The binder covers a mixed surface on a protein-serine/threonine phosphatase from Protostomia, where short helices and loops set hydrophobic side chains beside acidic residues and exposed backbone. The binder is a 66-residue miniprotein, and both its bound structures and the changes in binding come from computation, with nothing measured.

Target sequence: MDLAMFSQIAEITNSLYLSSAAAVRGEKIRSLGITHIINVTLEIPNLQLPNLECIQIRIDDSPSASLGLYFDRCADKINMVDRKGGKTLVHCVAGVSRSASICIAYLMKYHRLTLEQAYRHVKRRRSVIHPNVGFWRQLIDYERRLFGRTTVKMVESSIGWIPDVYYQETKSMMWFPTSSPRFGY

Starting binder sequence: RSALIRKLQRKVVRQYYEAQQSEDDDAFEKFKEKFSGKKLAKILELIDDDDVGGDFVVFLLYLISE

Modelled complex:
Amino acid sequence: MDLAMFSQIAEITNSLYLSSAAAVRGEKIRSLGITHIINVTLEIPNLQLPNLECIQIRIDDSPSASLGLYFDRCADKINMVDRKGGKTLVHCVAGVSRSASICIAYLMKYHRLTLEQAYRHVKRRRSVIHPNVGFWRQLIDYERRLFGRTTVKMVESSIGWIPDVYYQETKSMMWFPTSSPRFGY
Amino acid sequence: RSALIRKLQRKVVRQYYEAQQSEDDDAFEKFKEKFSGKKLAKILELIDDDDVGGDFVVFLLYLISE
């Protein structure tokens, strides 16, 4: 895992950024021209700066948390901000699960990407993303609702049910480094 | 047990964020004194992957590496 990426802000589209909370600093926000923040945490209060609109989505990074209830609202907000010439930053604590899932949902709804395509796009821009399996189930349901079909399915593995797109990633980590602790990979 | 871990997650994450955003030049060093690498490693050992998503785990690994 490249931990240097933790403090970086990933550009997902011209108007959409994804990061950890650690990367959310006033100077950086201003330099990128970010006008709106979607804070997907229970843990962190919204940054308070002039001319910056922040909303907080109070959801844990837990497979049982209903993040999917917010997919449309967040995606519509990101799109509306883009149409007004603004830029949105979506963050959670580490920028790997909650906020990544929101970015994926937006790409499906407004860029008409399949779930597999949206995940690959975000993963290419921020290699540390790893939505939890409950959020994957909710993203799969969202794709079905948007397009009437799905491109990712849950499969059984040695570590439980995972999305099929993780199979090669998980196989690489779980089969080779047996001396390494399991850390959300 | 998961409620305890989530409460601890909120405490560590919130204080880190507050220290990072503080106008006090010493704030982050004070945070590091309170949440030393050894203490953070102990917190990491308490986490069951089933109870907490990878978000907090990645955060702890980042903090330990600093």

Binder helix 1 lies across target Ala22, Glu43, Ile44 and Pro45. Helix 4 meets target Phe6, Asp61 and the loop from Cys92 to Arg98. All mutations are in the binder, and each mutant is compared with the parent sequence, meaning the best design up to that point.

Here p.Arg6Tyr lowers predicted binding. Arg6, in helix 1, forms a salt bridge with target Asp60, which neutral tyrosine cannot reproduce. The lost charge is a plausible cause, but the mutant has no reliable placement on the target to inspect.

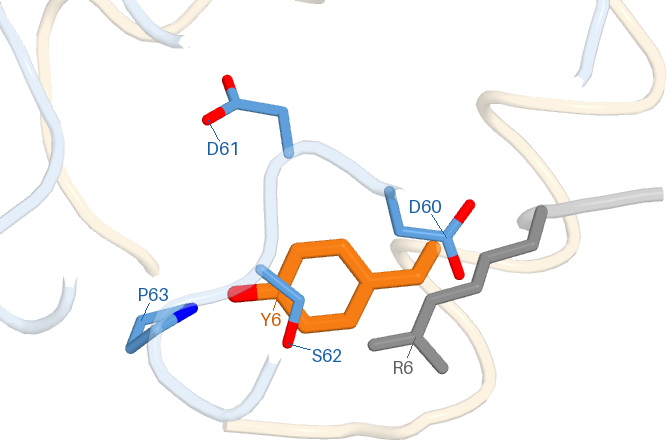
The p.Arg6Tyr site with target Asp60, Asp61 and Pro63, showing the old side chain in gray, the new one in orange and target residues in blue. Here and below, any dashes link polar atoms that lie close in one sampled model; only those that persist from model to model count as bonds in the text.

The p.Phe59Leu/p.Leu61Ala/p.Tyr62Trp mutant looks like a worse binder in the model. In the parent's helix 4, Phe59 rests against target Phe6 and Val93, Leu61 grazes Leu3, and Tyr62 also leans on Phe6. Two side chains shrink while one grows, and with the binding mode now uncertain, their effects cannot be separated.

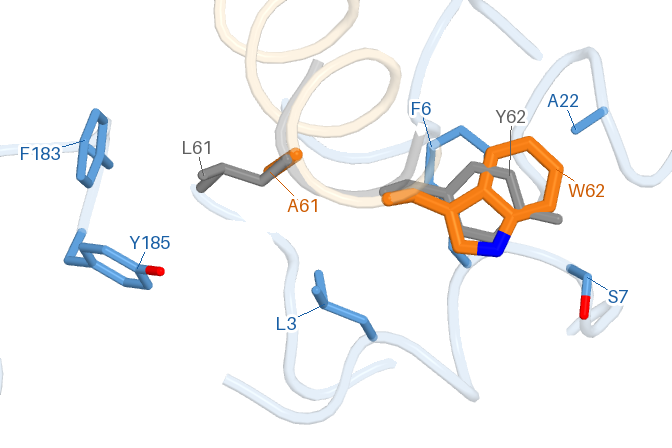
The p.Tyr62Trp and p.Leu61Ala mutations, laid onto the parent's pose, with target Leu3, Phe6 and Ala22.

Against this target, p.Arg6Asn/p.Arg14Asn/p.Tyr62Ile is predicted to be a poorer binder than the parent sequence. It removes the charge that pairs with target Asp60, shortens a helix 1 residue skimming Leu42, Glu43 and Pro45, and takes away an aromatic partner of Phe6. Any of these could explain why no dependable complex emerges.

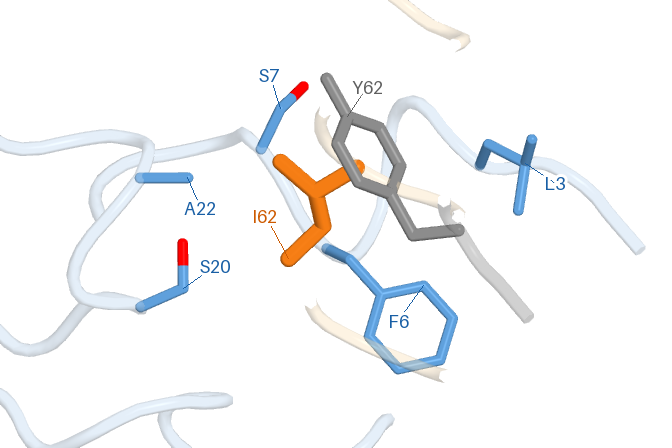
The p.Tyr62Ile site with target Leu3, Phe6 and Ala22.

What p.Asp49Glu produces is essentially unaltered predicted binding. This loop position makes no lasting contact with the target as either residue, and the charge is conserved, so the extra methylene probably has little to act on.

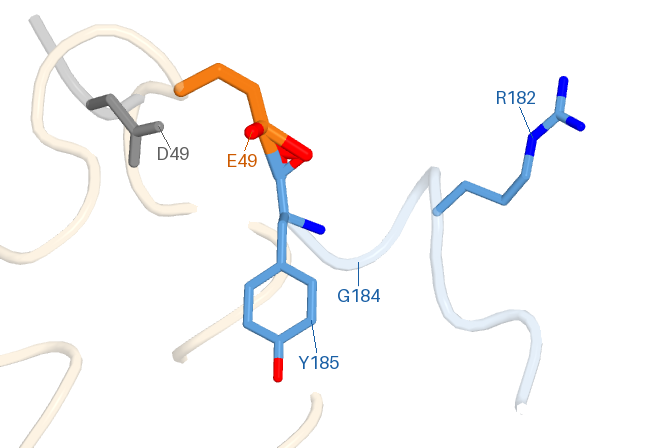
The p.Asp49Glu site, with the old binder laid onto the new pose, and target Arg182, Gly184 and Tyr185.

If p.Val57Ala is made, binding is expected to be poorer. Val57, in helix 4, has no consistent target contact, yet the mutant cannot be placed with confidence. The contacts do not explain this, although valine might support the binder's own fold.

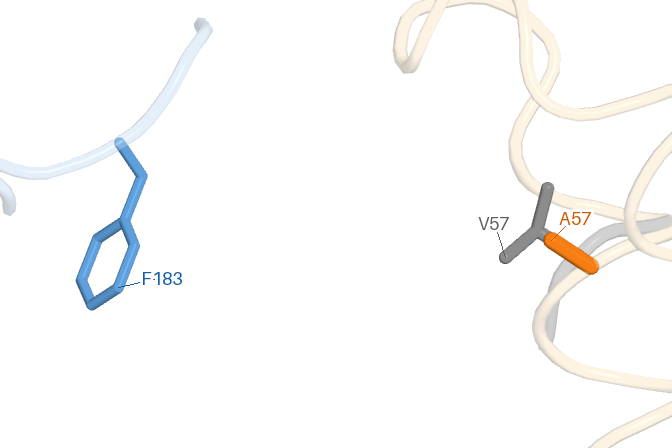
The p.Val57Ala site with target Phe183.

The pair p.Gln21Pro/p.Leu61Phe reduces modelled binding. Gln21 hydrogen-bonds to the backbone of target Val24, and proline both removes that side-chain amide and tends to disrupt helices. Phenylalanine meanwhile adds bulk where Leu61 brushes target Leu3. Either change might account for the unsettled pose.

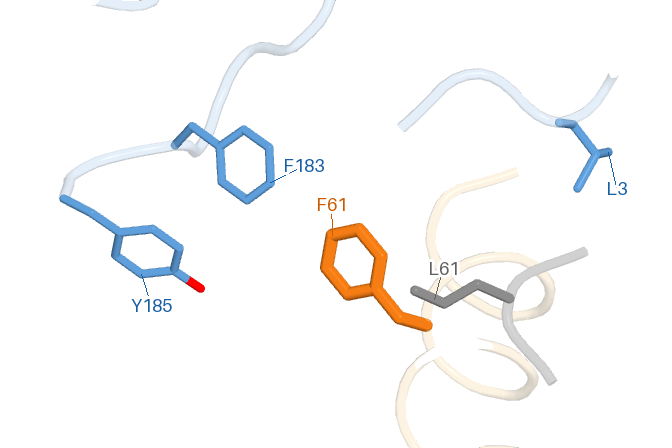
The p.Leu61Phe site with target Leu3, Phe183 and Tyr185.

The p.Tyr16Val mutant looks weaker than the parent sequence in the prediction. Tyr16 lays its ring against target Ala22, and the mutant has no convincing pose. Short, branched valine probably cannot cover the same surface, and it is also less suited to a helix.

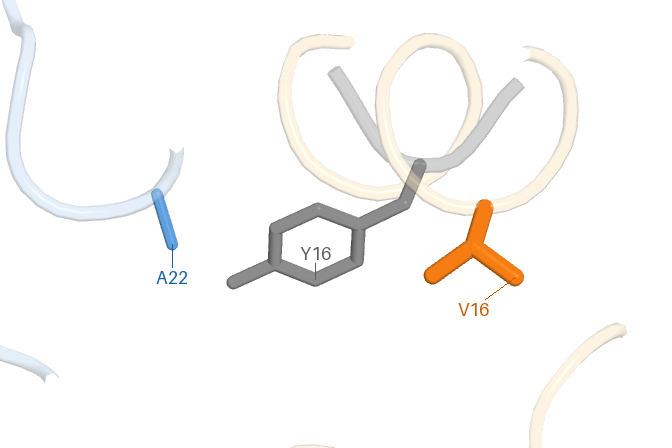
The p.Tyr16Val site with target Ala22.

On its own, p.Tyr62Trp is predicted to be a better binder than the parent sequence. Tyrosine touches target Phe6, whereas the broader indole reaches Leu3 and Ala22 as well, apparently covering this hydrophobic patch more fully. The earlier mutant containing Trp62 therefore probably suffers from its changes at positions 59 and 61, or from the combination. This mutant becomes the parent sequence.

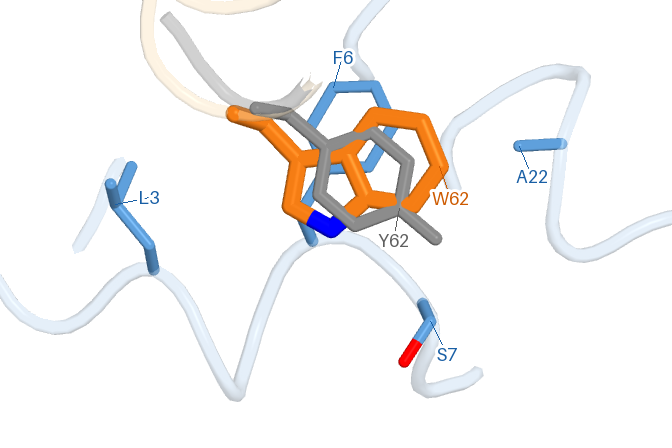
The p.Tyr62Trp site with target Leu3, Phe6 and Ala22.

What p.Arg10Tyr/p.Tyr16Trp/p.Gln20Tyr produces is much tighter predicted binding. Position 10 gives up a salt bridge with target Asp60, stays against Glu43 and adds Leu42. Trp16 extends its contact from Ala22 to Ala21, while Tyr20 keeps glutamine's packing and backbone hydrogen bond with Ala22.

The binder also shifts, so that its Gln9 hydrogen-bonds to target Asp60 and its Arg14 settles against Pro45. Broad rings along helix 1 may suit this surface, but no single mutation can take the credit. All three are carried forward.

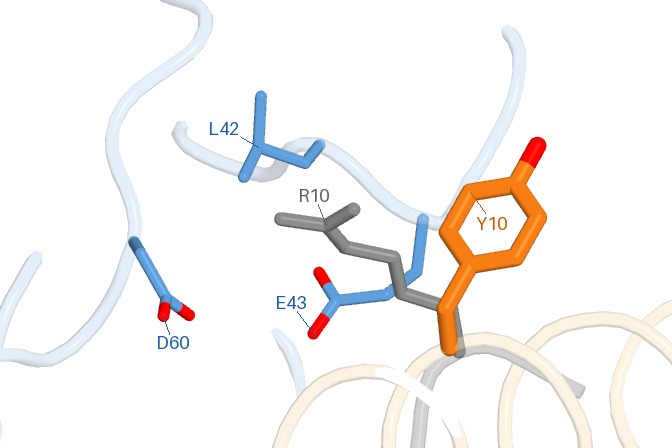
The p.Arg10Tyr site with target Leu42, Glu43 and Asp60.

If p.Asp50Tyr/p.Asp51Arg is made, binding is expected to be comparable. Both loop aspartates only skim target Pro63. Tyr50 finds no regular partner, while Arg51 lies against target Val133 and Ile159 and forms a backbone-to-backbone hydrogen bond with Val133. Elsewhere, binder Tyr20 engages target Arg25, and binder Leu61 meets Met1. These additions bring no clear net gain, and the parent sequence stays.

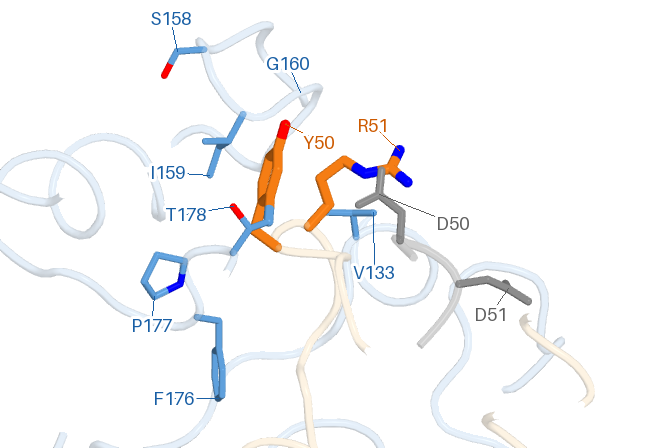
The p.Asp51Arg and p.Asp50Tyr sites, with the old binder laid onto the new pose, and target Val133, Ile159 and Phe176.

Here p.Asp51Arg alone keeps predicted binding steady. Arginine just grazes target Pro63, as aspartate does, and the contacts with Val133 and Ile159 do not recur. Tolerance of a charge reversal suggests that this side chain contributes little.

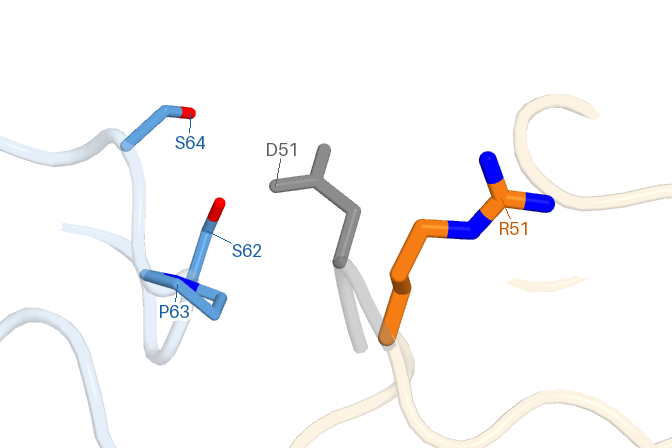
The p.Asp51Arg site with target Ser62, Pro63 and Ser64.

The p.Asp51Leu/p.Asp55Pro mutant looks like a far worse binder in the model, with no trustworthy pose. Asp55, near the start of helix 4, hydrogen-bonds to the target backbone from Val93 to Val96 and forms a salt bridge with Arg98. Its own backbone bonds to target Asp61. Proline has neither a carboxylate nor a backbone NH, making it the likelier cause, though Leu51 is not tested alone.

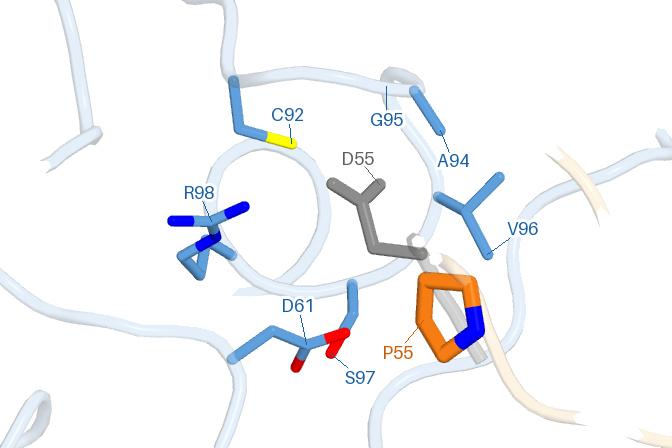
The p.Asp55Pro site with target Asp61 and the loop around Ala94, Gly95 and Arg98.

Compared with the parent sequence, p.Gln9His/p.Tyr17Phe is predicted to be a worse binder. Gln9 hydrogen-bonds to target Glu43 and Asp60, but histidine retains only the Glu43 bond. Phe17 keeps Ile44 and Pro45 and adds Ala21. Binder Tyr20 gains packing against target Arg25, while binder Asp55 loses its bond to the Val96 backbone. The lost hydrogen bonds may outweigh the new packing, although the two mutations cannot be judged separately.

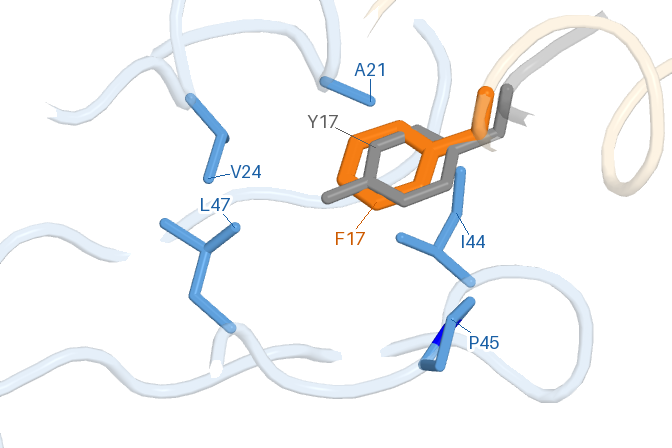
The p.Tyr17Phe site with target Ala21, Val24, Ile44, Pro45 and Leu47.

What p.Tyr10Ser produces is little change in computed binding. Serine gives up the ring's packing against target Leu42 and scarcely reaches Glu43, and binder Arg14 loses its hold on Pro45. Those contacts seem dispensable, suggesting that the earlier helix 1 gain owes more to positions 16 and 20, or to removing Arg10. The parent sequence keeps Tyr10.

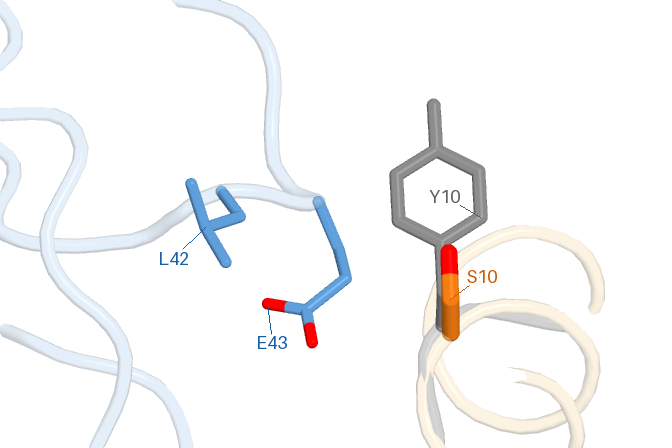
The p.Tyr10Ser site with target Leu42 and Glu43.

If p.Asp55Tyr/p.Val57Lys is made, binding is expected to be much poorer. Tyr55 still lies against target Asp61, Val93 and Ala94, and it hydrogen-bonds to Glu43, but the loop backbone bonds and the Arg98 salt bridge disappear. The binder shifts, its Gln9 releasing both acidic partners and its Tyr10 leaving Leu42, although its Tyr20 engages Arg25. Losing the carboxylate is a plausible cause. Lys57 has no regular target contact but may contribute, since alanine there also lowers predicted binding.

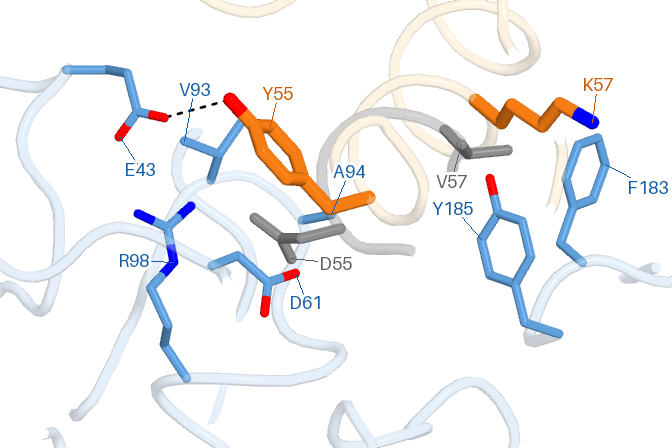
The p.Asp55Tyr and p.Val57Lys sites with target Glu43, Asp61, Val93, Ala94 and Arg98.

The pair p.Tyr17Trp/p.Asp55Glu raises predicted binding. Trp17 retains target Ile44 and Pro45 and spreads onto Ala21, Val24 and Leu47. Glu55 keeps the Arg98 salt bridge and still sits near the like-charged Asp61. It now packs against Cys92, Val96 and Ser97, and its bonds to the loop backbone involve Val93, Ala94, Ser97 and Arg98. Binder Val58 loses contact with target Val96. Wider hydrophobic coverage and a longer reach into the loop could both help, and both mutations are kept.

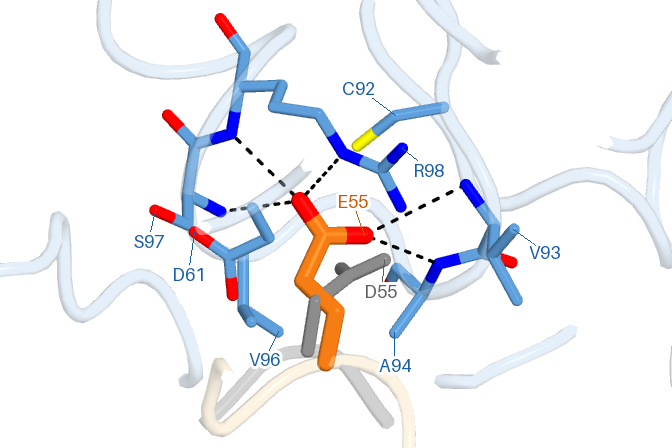
The p.Asp55Glu site with target Asp61, Cys92, Ala94, Ser97 and Arg98.

The best design overall is thus p.Arg10Tyr/p.Tyr16Trp/p.Tyr17Trp/p.Gln20Tyr/p.Asp55Glu/p.Tyr62Trp. It has a confidently modelled interface and is predicted to bind far better than the starting sequence.

Final binder sequence: RSALIRKLQYKVVRQWWEAYQSEDDDAFEKFKEKFSGKKLAKILELIDDDDVGGEFVVFLLWLISE

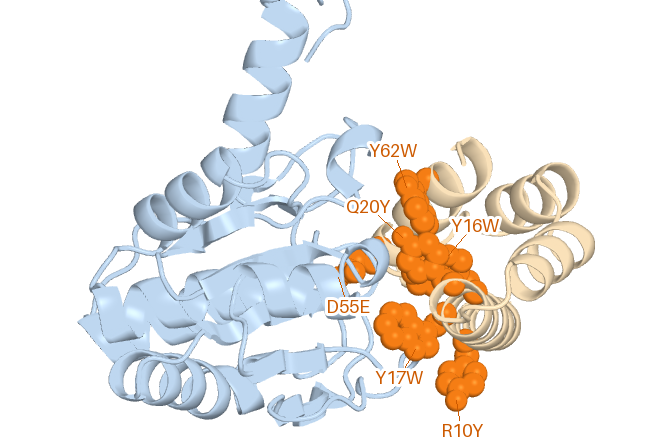
The whole final complex, with the target in pale blue, the binder in pale orange and side chains that differ from the start as orange spheres.

For this target, the predictions favor an acidic side chain at binder position 55, facing Arg98 and the backbone of the adjoining loop, with large aromatics on the surrounding hydrophobic patches. Trp62 covers target Leu3, Phe6 and Ala22, and is the only improvement shown in isolation. Binder Trp16 and Tyr20 meet the Ala22 region, while Trp17 spans the patch from Val24 to Leu47. Binder Val13, Val58 and Phe59 supply further nonpolar packing, and Gln9 and Gln21 supply hydrogen bonds.

The predictions disfavor tyrosine at binder position 6, valine at 16 and alanine at 57. On evidence from combined mutants, they also argue against losing the acid at 55, introducing helix prolines, or shrinking positions 59, 61 and 62. Position 10 and loop positions 49 to 51 appear more forgiving.